# Antibody Fv variants against an Eggerthellaceae VRR-NUC domain-containing protein

A helical glutamate near the target's C-terminus distinguished this site, accepting hydrogen bonds from the backbone of the antibody's CDR-H3 loop. The target was a VRR-NUC domain-containing protein from Eggerthellaceae, possibly a single domain of it. Nothing was measured, and all structures and outcomes came from computational prediction.

Target: MRESKMQRDCIEWARKRYGADLLLVNIHGGGWSNKGFPDLLAMANGKVLAIELKGDSGYKVQPDQLVWQNRFAKSNTDYAVCTSLDEFKEKIREVFHL

Starting Fv: VH: QVQLQHSGGGLEQPGGSLRISCAASGFTVGEYRMSWVRQAPGKGLQWVSTIESESDSTHYADSVRGRFTVSRDTSKNMVYLQMNSLRVEDTALYYCVKMGFINGFWGQGTLVTVSS VL: DIQMTQSPATLSVSPGETVTLSCRASQSVALRLAWYRHKAGQAPMILVSGANRRQSGAPARFSGSGYGTEFTLTITSLQSEDFAVYYCLQDLAHPYTFGQGTKVEVK

A model of the two together, with the target as the first chain:
């Protein structure tokens, strides 16, 4: 519940603040091939940031998420775990300089 | 260029109060998590407190909860740590820290000494 | 609380050597792991965040890796300023916790 609200708030903030200057893709669990994929991809200025949102459900990382975390690390692509709307805003501002 | 300038350290007696400050330049303090970290003589680094970015939510180590208060003044680009009911074990070099995914930064620290 | 354990406690090496420092968390911290270099008399310097993201201004000889509970910092071709104490920090869960430090000293 709180994680889905945080996700909605993050998306609403980003789209209102940046519009088309930030491509923000909400990744749905669209089948077994996407299990554990990060909640959001943010893209601008040739940079990519994968974002996993962790609400009040705790800090345990699911096995499928560990697989994707490793894949992003090996591809030298930024991956961040955000635990609040504040952290999400901070990461977007810092990574993309919008 | 990011800078963090400390002030307000000094000597206090147990049970006393002291406020230490950190003046930021090169970034807006309200846009980043800011933390206080301390190092007691001969010891490692210990996290003390954090103030979240825009929401001003605060968090404290158990050893200081109820005695210390972190705050900021965005109009002056300042972060503060109000330290009440000081104890000898609070003696340490206190660092103001800009938390960052790409560009974190530590101030030079200010010494707080608590002794009778 | 999440305990962070660093190894070795002390490492004696010569300039130019390549070293690897370890940090272990008592439970998963995902990628929320940072590395700091702290020389006596100076402010700590952040080297790596997010386990593997080298910080702006950190020398290219530093690289971090790991996820979950096991993390490493590798320093290639040690320079004179690299003889210092290194700390890891988890910032996933409050209280944020540091490892006890690894001292890298000249042989």
């Amino acid at each position: 519940m709180r994680e889905s609200k945080m996700q909605r708030d993050c998306i609403e903030w980003a789209r209102k603040r940046y519009g088309a200057d930030l491509l923000l893709v909400n990744i749905h669990g669209g089948g077994w091939s996407n299990k554990g994929f990060p909640d959001l991809l943010a893209m601008a200025n040739g940079k990519v940031l994968a974002i996993e949102l962790k609400g009040d459900s705790g800090y345990k990382v699911q096995p499928d998420q560990l697989v994707w975390q490793n894949r992003f690390a090996k591809s030298n692509t930024d991956y961040a775990v955000c635990t609040s709307l504040d952290e999400f805003k901070e990461k977007i501002r810092e990574v993309f300089h919008l | 260029q990011v800078q963090l300038q400390h002030s307000g350290g000094g000597l206090e007696q147990p049970g006393g109060s002291l406020r230490i400050s950190c003046a930021a330049s090169g970034f807006t303090v309200g846009e980043y998590r800011m933390s206080w970290v301390r190092q007691a003589p001969g010891k490692g680094l210990q996290w003390v407190s954090t103030i979240e970015s825009e929401s001003d939510s605060t968090h404290y180590a158990d050893s200081v909860r109820g005695r210390f208060t972190v705050s900021r003044d965005t109009s002056k680009n300042m972060v503060y740590l109000q330290m009440n009911s000081l104890r000898v074990e609070d003696t340490a070099l206190y660092y103001c820290v800009k938390m960052g995914f790409i560009n974190g930064f530590w101030g030079q620290g200010t010494l707080v000494t608590v002794s009778s | 609380d999440i305990q962070m354990t660093q190894s070795p406690a002390t490492l004696s090496v010569s300039p130019g050597e390549t070293v690897t420092l370890s940090c272990r968390a008592s439970q998963s911290v995902a990628l929320r792991l940072a590395w700091y270099r702290h020389k006596a008399g100076q402010a700590p310097m952040i080297l790596v965040s997010g386990a593997n993201r080298r910080q702006s201004g950190a020398p290219a000889r530093f690289s971090g890796s790991g996820y979950g509970t096991e993390f490493t910092l590798t320093i290639t071709s040690l320079q004179s300023e690299d003889f210092a104490v290194y700390y890891c920090l988890q910032d996933l869960a409050h209280p944020y916790t540091f490892g006890q430090g690894t001292k890298v000293e000249v042989k």

Numbering is sequential along each chain rather than by an antibody scheme. Antibody residues are labelled heavy-chain or light-chain, and unlabelled residues, including that glutamate, Glu94, are the target's. Each variant was built on and compared with the reference, the best design up to that point.

1. The heavy-chain Ser53Asn variant was predicted to bind less avidly than the reference. The CDR-H2 serine had hydrogen-bonded to the backbone of Asp86, whereas asparagine yielded no reliable pose. The longer amide may not have fitted where a short hydroxyl did.

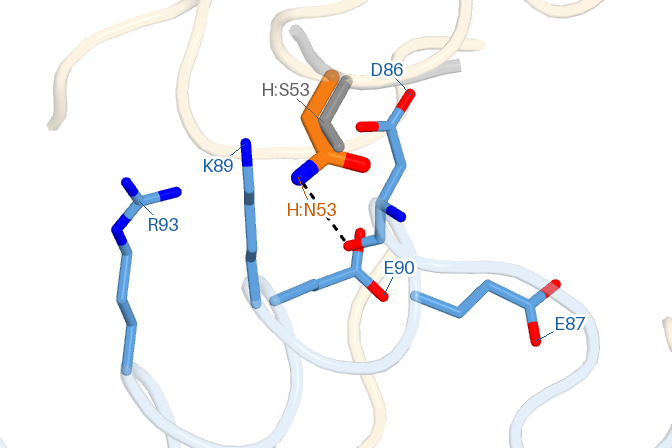
Heavy-chain Ser53Asn near Asp86, Glu87 and Glu90, with the old side chain gray, the new one orange and target residues blue. Each close-up shows one of several predicted models, with close polar atoms joined by dashes; only those that persist from model to model count as bonds in the text.

2. Light-chain Leu31Ile was a better predicted binder and became the reference. In CDR-L1, leucine had rested against Gln69 and Tyr79; isoleucine kept both and also reached Ala80 and Val81. Branching nearer the backbone probably suited this strand surface. Light-chain Gly66 and Tyr67 also gained hydrogen bonds to Gln69 and Gln65, respectively.

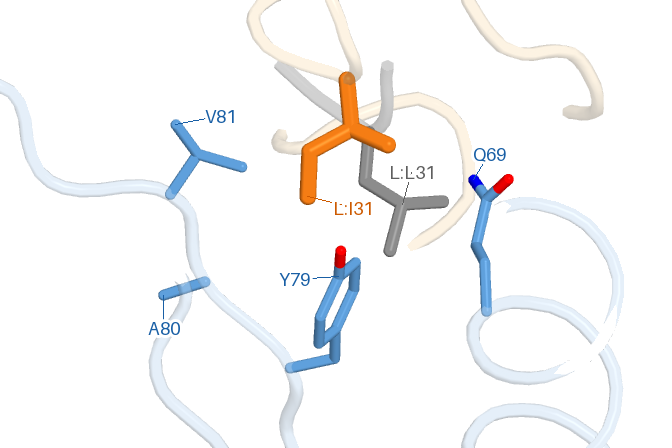
Light-chain Leu31Ile with Gln69, Tyr79, Ala80 and Val81.

3. Under light-chain Ser28Arg + Arg53Tyr, the modelled interface became much weaker. The serine had lain against Val61, and the CDR-L2 arginine had formed a salt bridge with Asp78. No dependable pose emerged, and either the added bulk or the lost charge pairing could have been responsible.

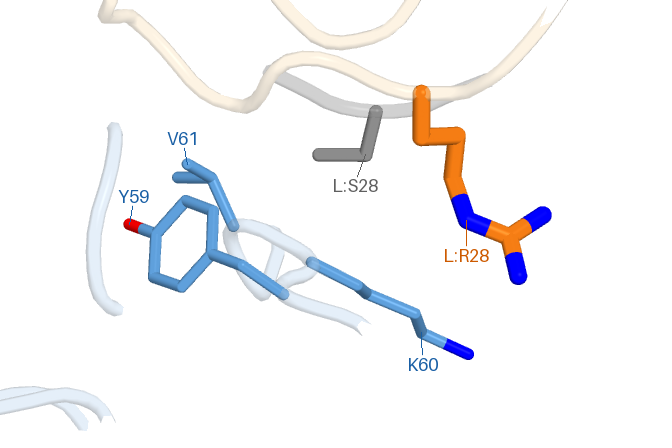
Light-chain Ser28Arg beside Tyr59, Lys60 and Val61.

4. With light-chain Arg53Lys, predicted affinity was essentially unchanged, and the reference stayed. Lysine only grazed Asp78, where arginine had packed and formed a salt bridge. A nearby positive charge may have been enough.

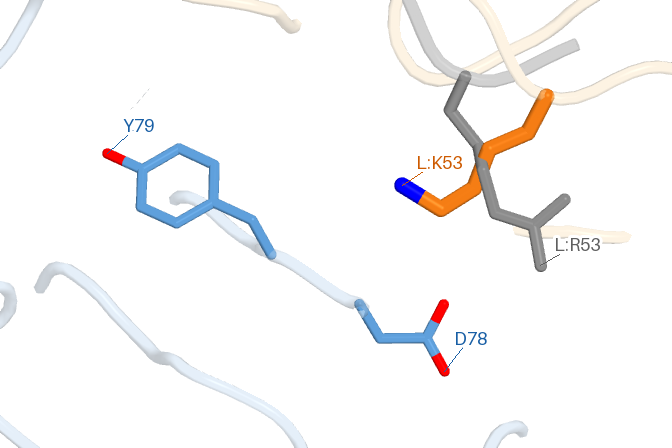
Light-chain Arg53Lys near Asp78 and Tyr79.

5. Heavy-chain Ser53Glu + Phe101Trp severely undermined the computed interaction. The serine had bonded to the Asp86 backbone, and the CDR-H3 phenylalanine had nestled among Leu49, Asp78, Tyr79, Ala80, Lys91 and Val95. The variant could not be placed with confidence. Glutamate may have been repelled by the acidic helix, or tryptophan may have overfilled the pocket.

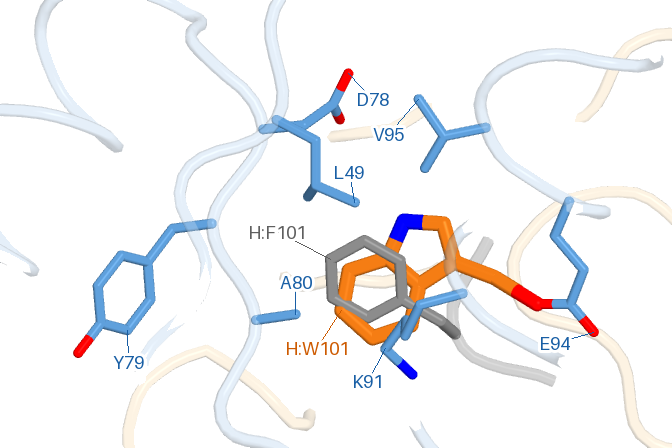
Heavy-chain Phe101Trp among Leu49, Tyr79, Ala80, Lys91 and Val95.

6. The prediction for light-chain Ile31Leu + Arg53Lys was a loss. The pose shifted, and leucine retained only Tyr79 of isoleucine's partners, although lysine paired with Asp78 and hydrogen-bonded to Asn76. Since lysine alone had been neutral, the return to leucine was the likelier cause.

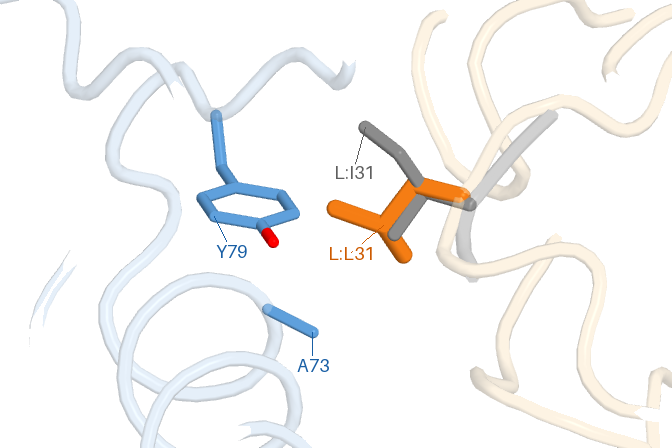
Light-chain Ile31Leu near Ala73 and Tyr79, with the old binder laid onto the new pose.

7. The light-chain Ala30Asp variant was expected to bind about as well as the reference and was not kept. Alanine had brushed Val81; aspartate also skimmed Lys54, Tyr59 and Gln65 but formed no salt bridge. This CDR-L1 position seemed peripheral enough to tolerate a charge.

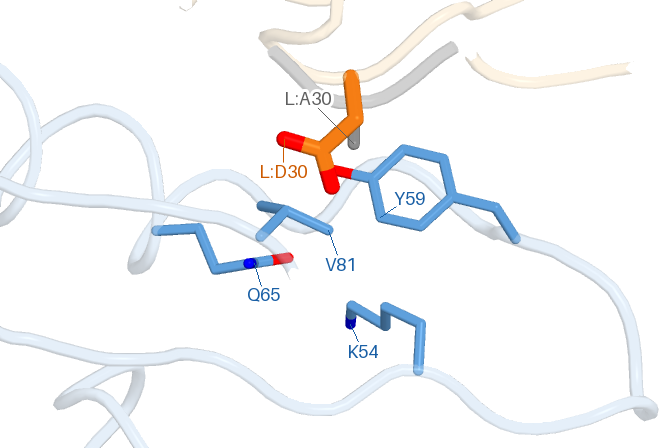
Light-chain Ala30Asp with Lys54, Tyr59, Gln65 and Val81.

8. Light-chain Arg53Met was a worse predicted binder. The salt bridge to Asp78 gave way to a glancing contact, and heavy-chain Ile102 lost its packing against Val95. Lysine alone had made similarly little contact without penalty, suggesting that positive charge mattered here more than packing.

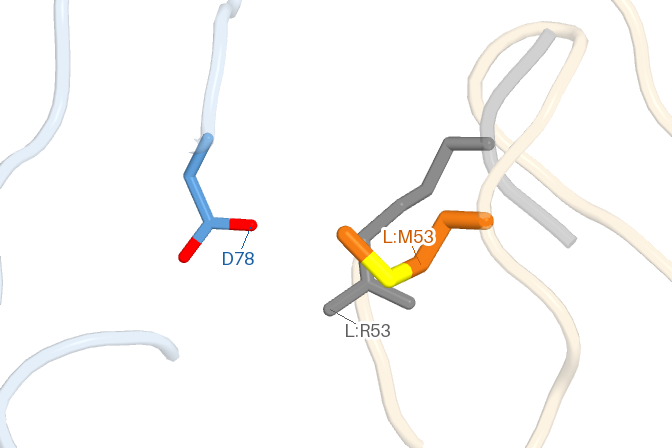
Light-chain Arg53Met beside Asp78.

9. Under heavy-chain Glu54Arg + Gly100Arg, the modelled interface weakened sharply, leaving no trustworthy pose. The CDR-H2 glutamate had formed salt bridges with Lys89 and Arg93, and the glycine had sat at the edge of Glu94. Charge repulsion at the first position and crowding of CDR-H3 at the second were both plausible.

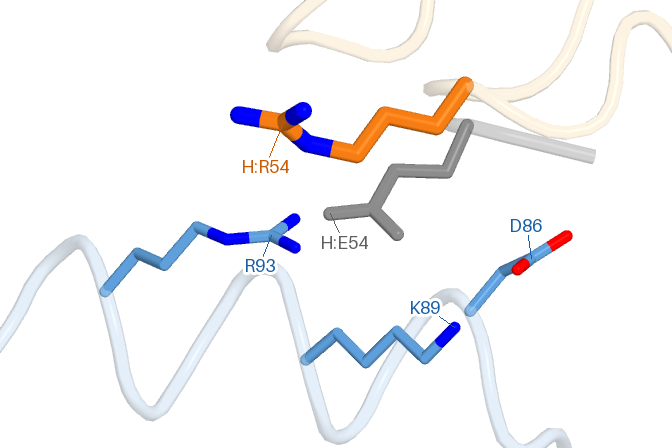
Heavy-chain Glu54Arg with Asp86, Lys89 and Arg93.

10. As a result of light-chain Leu92Arg, much predicted affinity was lost. The CDR-L3 leucine had leaned on Tyr59, and with arginine the pose became uncertain. A long cation probably suited neither that aromatic contact nor the neighbouring Lys54.

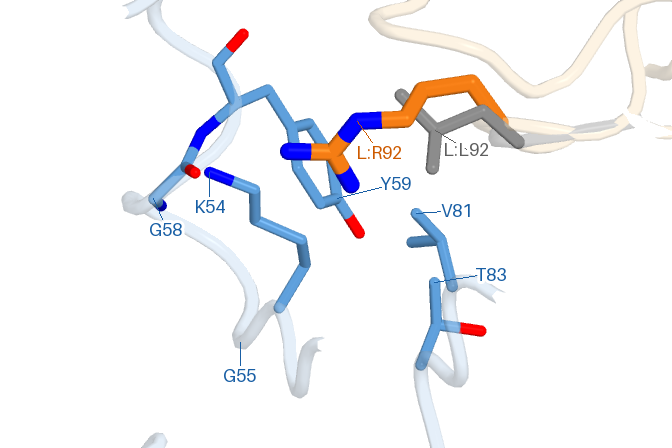
Light-chain Leu92Arg near Lys54, Tyr59 and Val81, with the variant laid onto the earlier design's pose.

11. Heavy-chain Gly100Asn + light-chain Arg32Tyr greatly undermined the computed interaction, and no credible pose was found. The glycine had scarcely met Glu94, but the CDR-L1 arginine had packed against Val81, bonded to its backbone and paired with Glu87. Tyrosine could not supply that combination, though a side chain in place of the glycine may also have hurt.

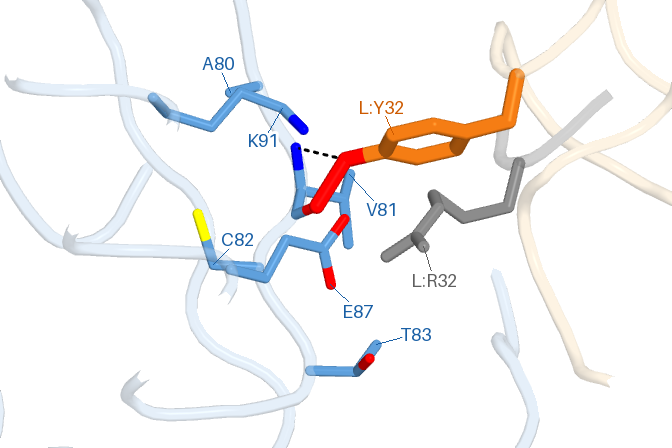
Light-chain Arg32Tyr with Val81, Thr83, Glu87 and Lys91.

12. The predicted effect of heavy-chain Glu31Thr + Ser55Ile was a loss. The CDR-H1 glutamate had lain along Arg93 and bonded to it through its own backbone, whereas threonine hardly reached it. Isoleucine replaced the CDR-H2 serine's hydrogen bond to Asp86 with packing alone. Either lost polar contact could have accounted for the decline.

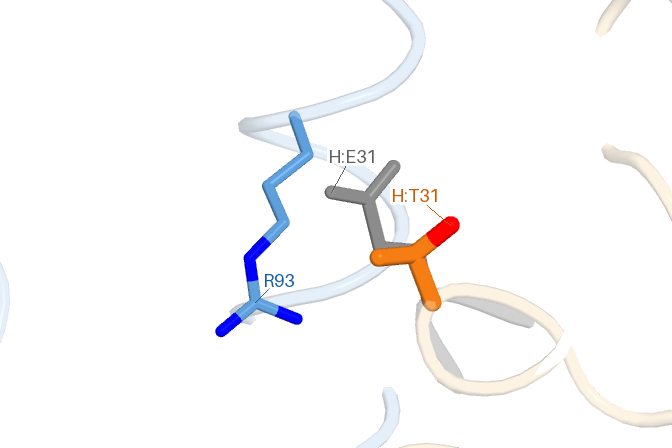
Heavy-chain Glu31Thr beside Arg93.

13. The heavy-chain Arg33Tyr variant was predicted to bind far less avidly, with no convincing pose. The CDR-H1 arginine had made a salt bridge and a backbone hydrogen bond to Glu90. Despite the nearby Lys91, this acidic patch appeared to prefer a flexible cation to a neutral ring.

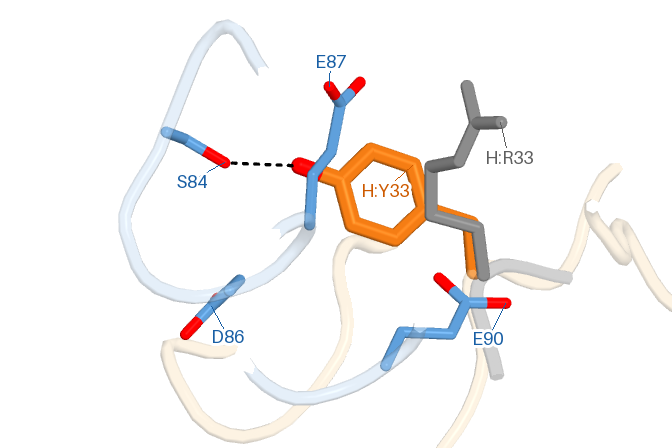
Heavy-chain Arg33Tyr facing Asp86, Glu87 and Glu90.

14. Heavy-chain Ser53Glu + light-chain Arg53Tyr was a much worse predicted binder, again without a settled pose. It removed both the hydroxyl that bonded to the Asp86 backbone and the cation that paired with Asp78. Each replacement had appeared in an earlier unfavorable pair, but neither was tested alone.

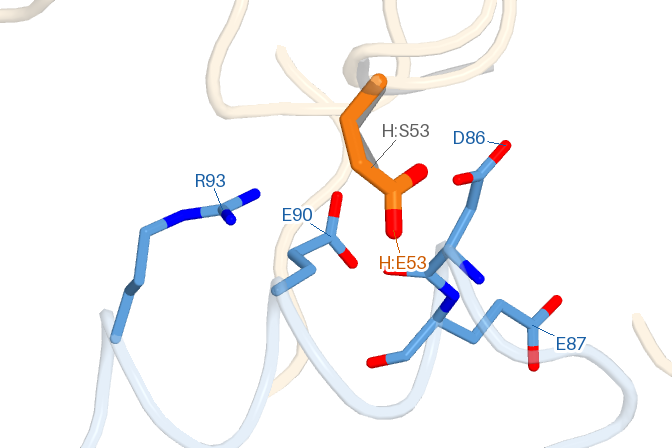
Heavy-chain Ser53Glu near Asp86, Glu87 and Glu90, with the variant laid onto the earlier design's pose.

15. Under heavy-chain Glu54Asp + light-chain Ala30Ser, the modelled interface became stronger, and this variant became the reference. Aspartate kept the salt bridge to Arg93 but only packed against Lys89, and it sat near the like-charged Asp86. Serine, like alanine, made only marginal contact. Heavy-chain Ser55 gained a backbone hydrogen bond to Asp86, while heavy-chain Arg33 now paired with Glu87 instead of Glu90. These mixed changes did not clearly explain the gain.

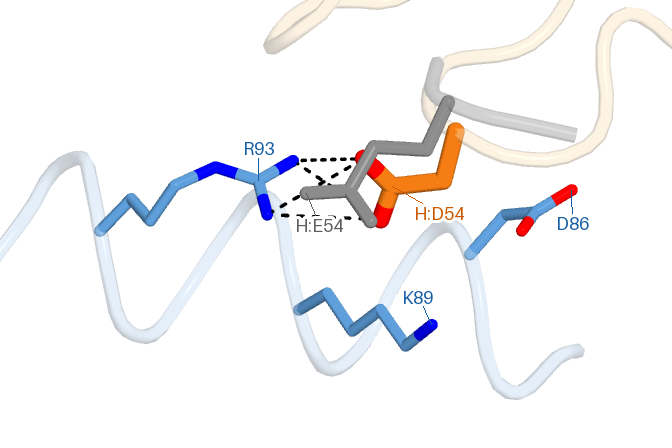
Heavy-chain Glu54Asp with Asp86, Lys89 and Arg93.

16. With heavy-chain Arg33Ile + Phe101Met, predicted affinity fell steeply. Isoleucine kept the backbone bond to Glu90 but lost the salt bridge to Glu87. Methionine held most of phenylalanine's pocket contacts but no longer reached Val95. Lost charge and poorer filling may both have contributed.

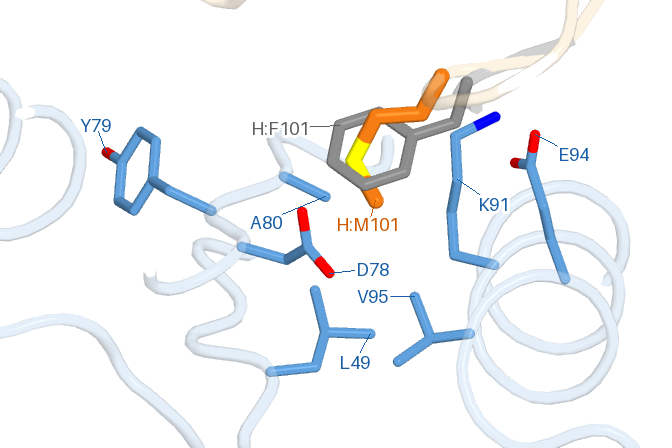
Heavy-chain Phe101Met among Leu49, Asp78, Ala80, Lys91 and Val95.

17. Heavy-chain Asp54Gln + light-chain Arg53His badly undermined the computed interaction. Glutamine gave up the salt bridge to Arg93 and scarcely met the helix, while histidine offered Asp78 only a hydrogen bond. Neutral polar groups apparently substituted poorly for charges at one or both positions.

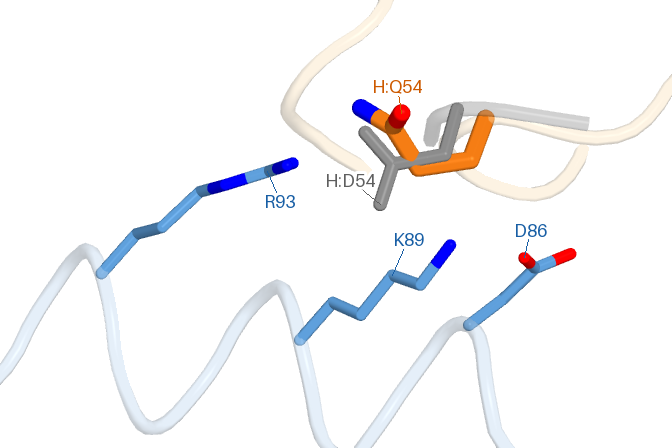
Heavy-chain Asp54Gln near Asp86, Lys89 and Arg93.

18. The prediction for heavy-chain Met99Asn + light-chain Asn52Phe was a gain, and both were carried forward. In CDR-H3, asparagine hydrogen-bonded to Glu90, which methionine had only brushed. In CDR-L2, phenylalanine packed against Ala73 and Tyr79, where asparagine had just reached Ala73. Each seemed to match its surroundings better, though their contributions were not separated.

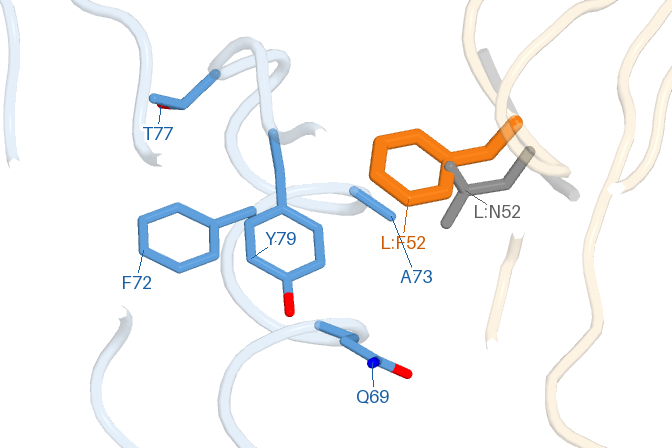
Light-chain Asn52Phe with Phe72, Ala73 and Tyr79.

That variant was the best overall, carrying heavy-chain Glu54Asp + Met99Asn and light-chain Ala30Ser + Leu31Ile + Asn52Phe. It was predicted to bind far better than the starting design, although confidence in its interface was only moderate.

Final Fv: VH: QVQLQHSGGGLEQPGGSLRISCAASGFTVGEYRMSWVRQAPGKGLQWVSTIESDSDSTHYADSVRGRFTVSRDTSKNMVYLQMNSLRVEDTALYYCVKNGFINGFWGQGTLVTVSS VL: DIQMTQSPATLSVSPGETVTLSCRASQSVSIRLAWYRHKAGQAPMILVSGAFRRQSGAPARFSGSGYGTEFTLTITSLQSEDFAVYYCLQDLAHPYTFGQGTKVEVK

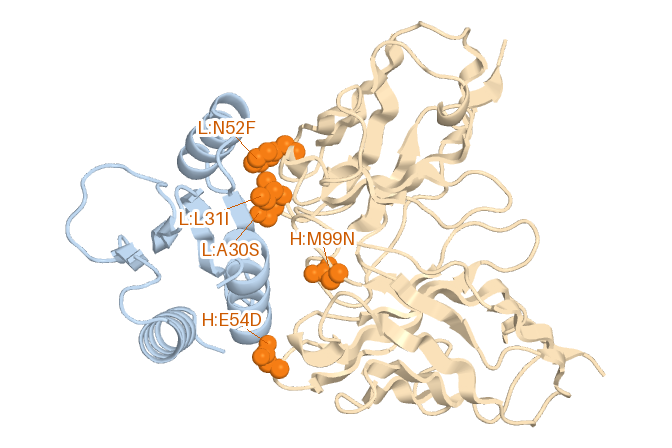
The final complex, with the target pale blue, the binder pale orange and side chains that differ from the start as orange spheres.

Along the target's C-terminal helix, the predictions favored polar partners: the CDR-H3 backbone against Glu94, arginines at heavy-chain 33 and light-chain 32 near Glu87, and a small serine at heavy-chain 53 beside Asp86. Paired replacements gave weaker support for an acid at heavy-chain 54 facing Arg93 and an asparagine at heavy-chain 99 facing Glu90. Asp78 was best met by arginine or lysine at light-chain 53.

On the neighbouring strands and loop, they favored fitted hydrophobic side chains: isoleucine at light-chain 31 over Tyr79 and Val81, and leucine at light-chain 92 against Tyr59. The best design also placed phenylalanines at heavy-chain 101, between Leu49 and Val95, and at light-chain 52, against Ala73 and Tyr79, though neither was varied alone. The predictions argued against enlarging heavy-chain Ser53, putting arginine at light-chain 92, or neutralizing heavy-chain Arg33 or light-chain Arg53, and they offered no support for replacing heavy-chain Gly100.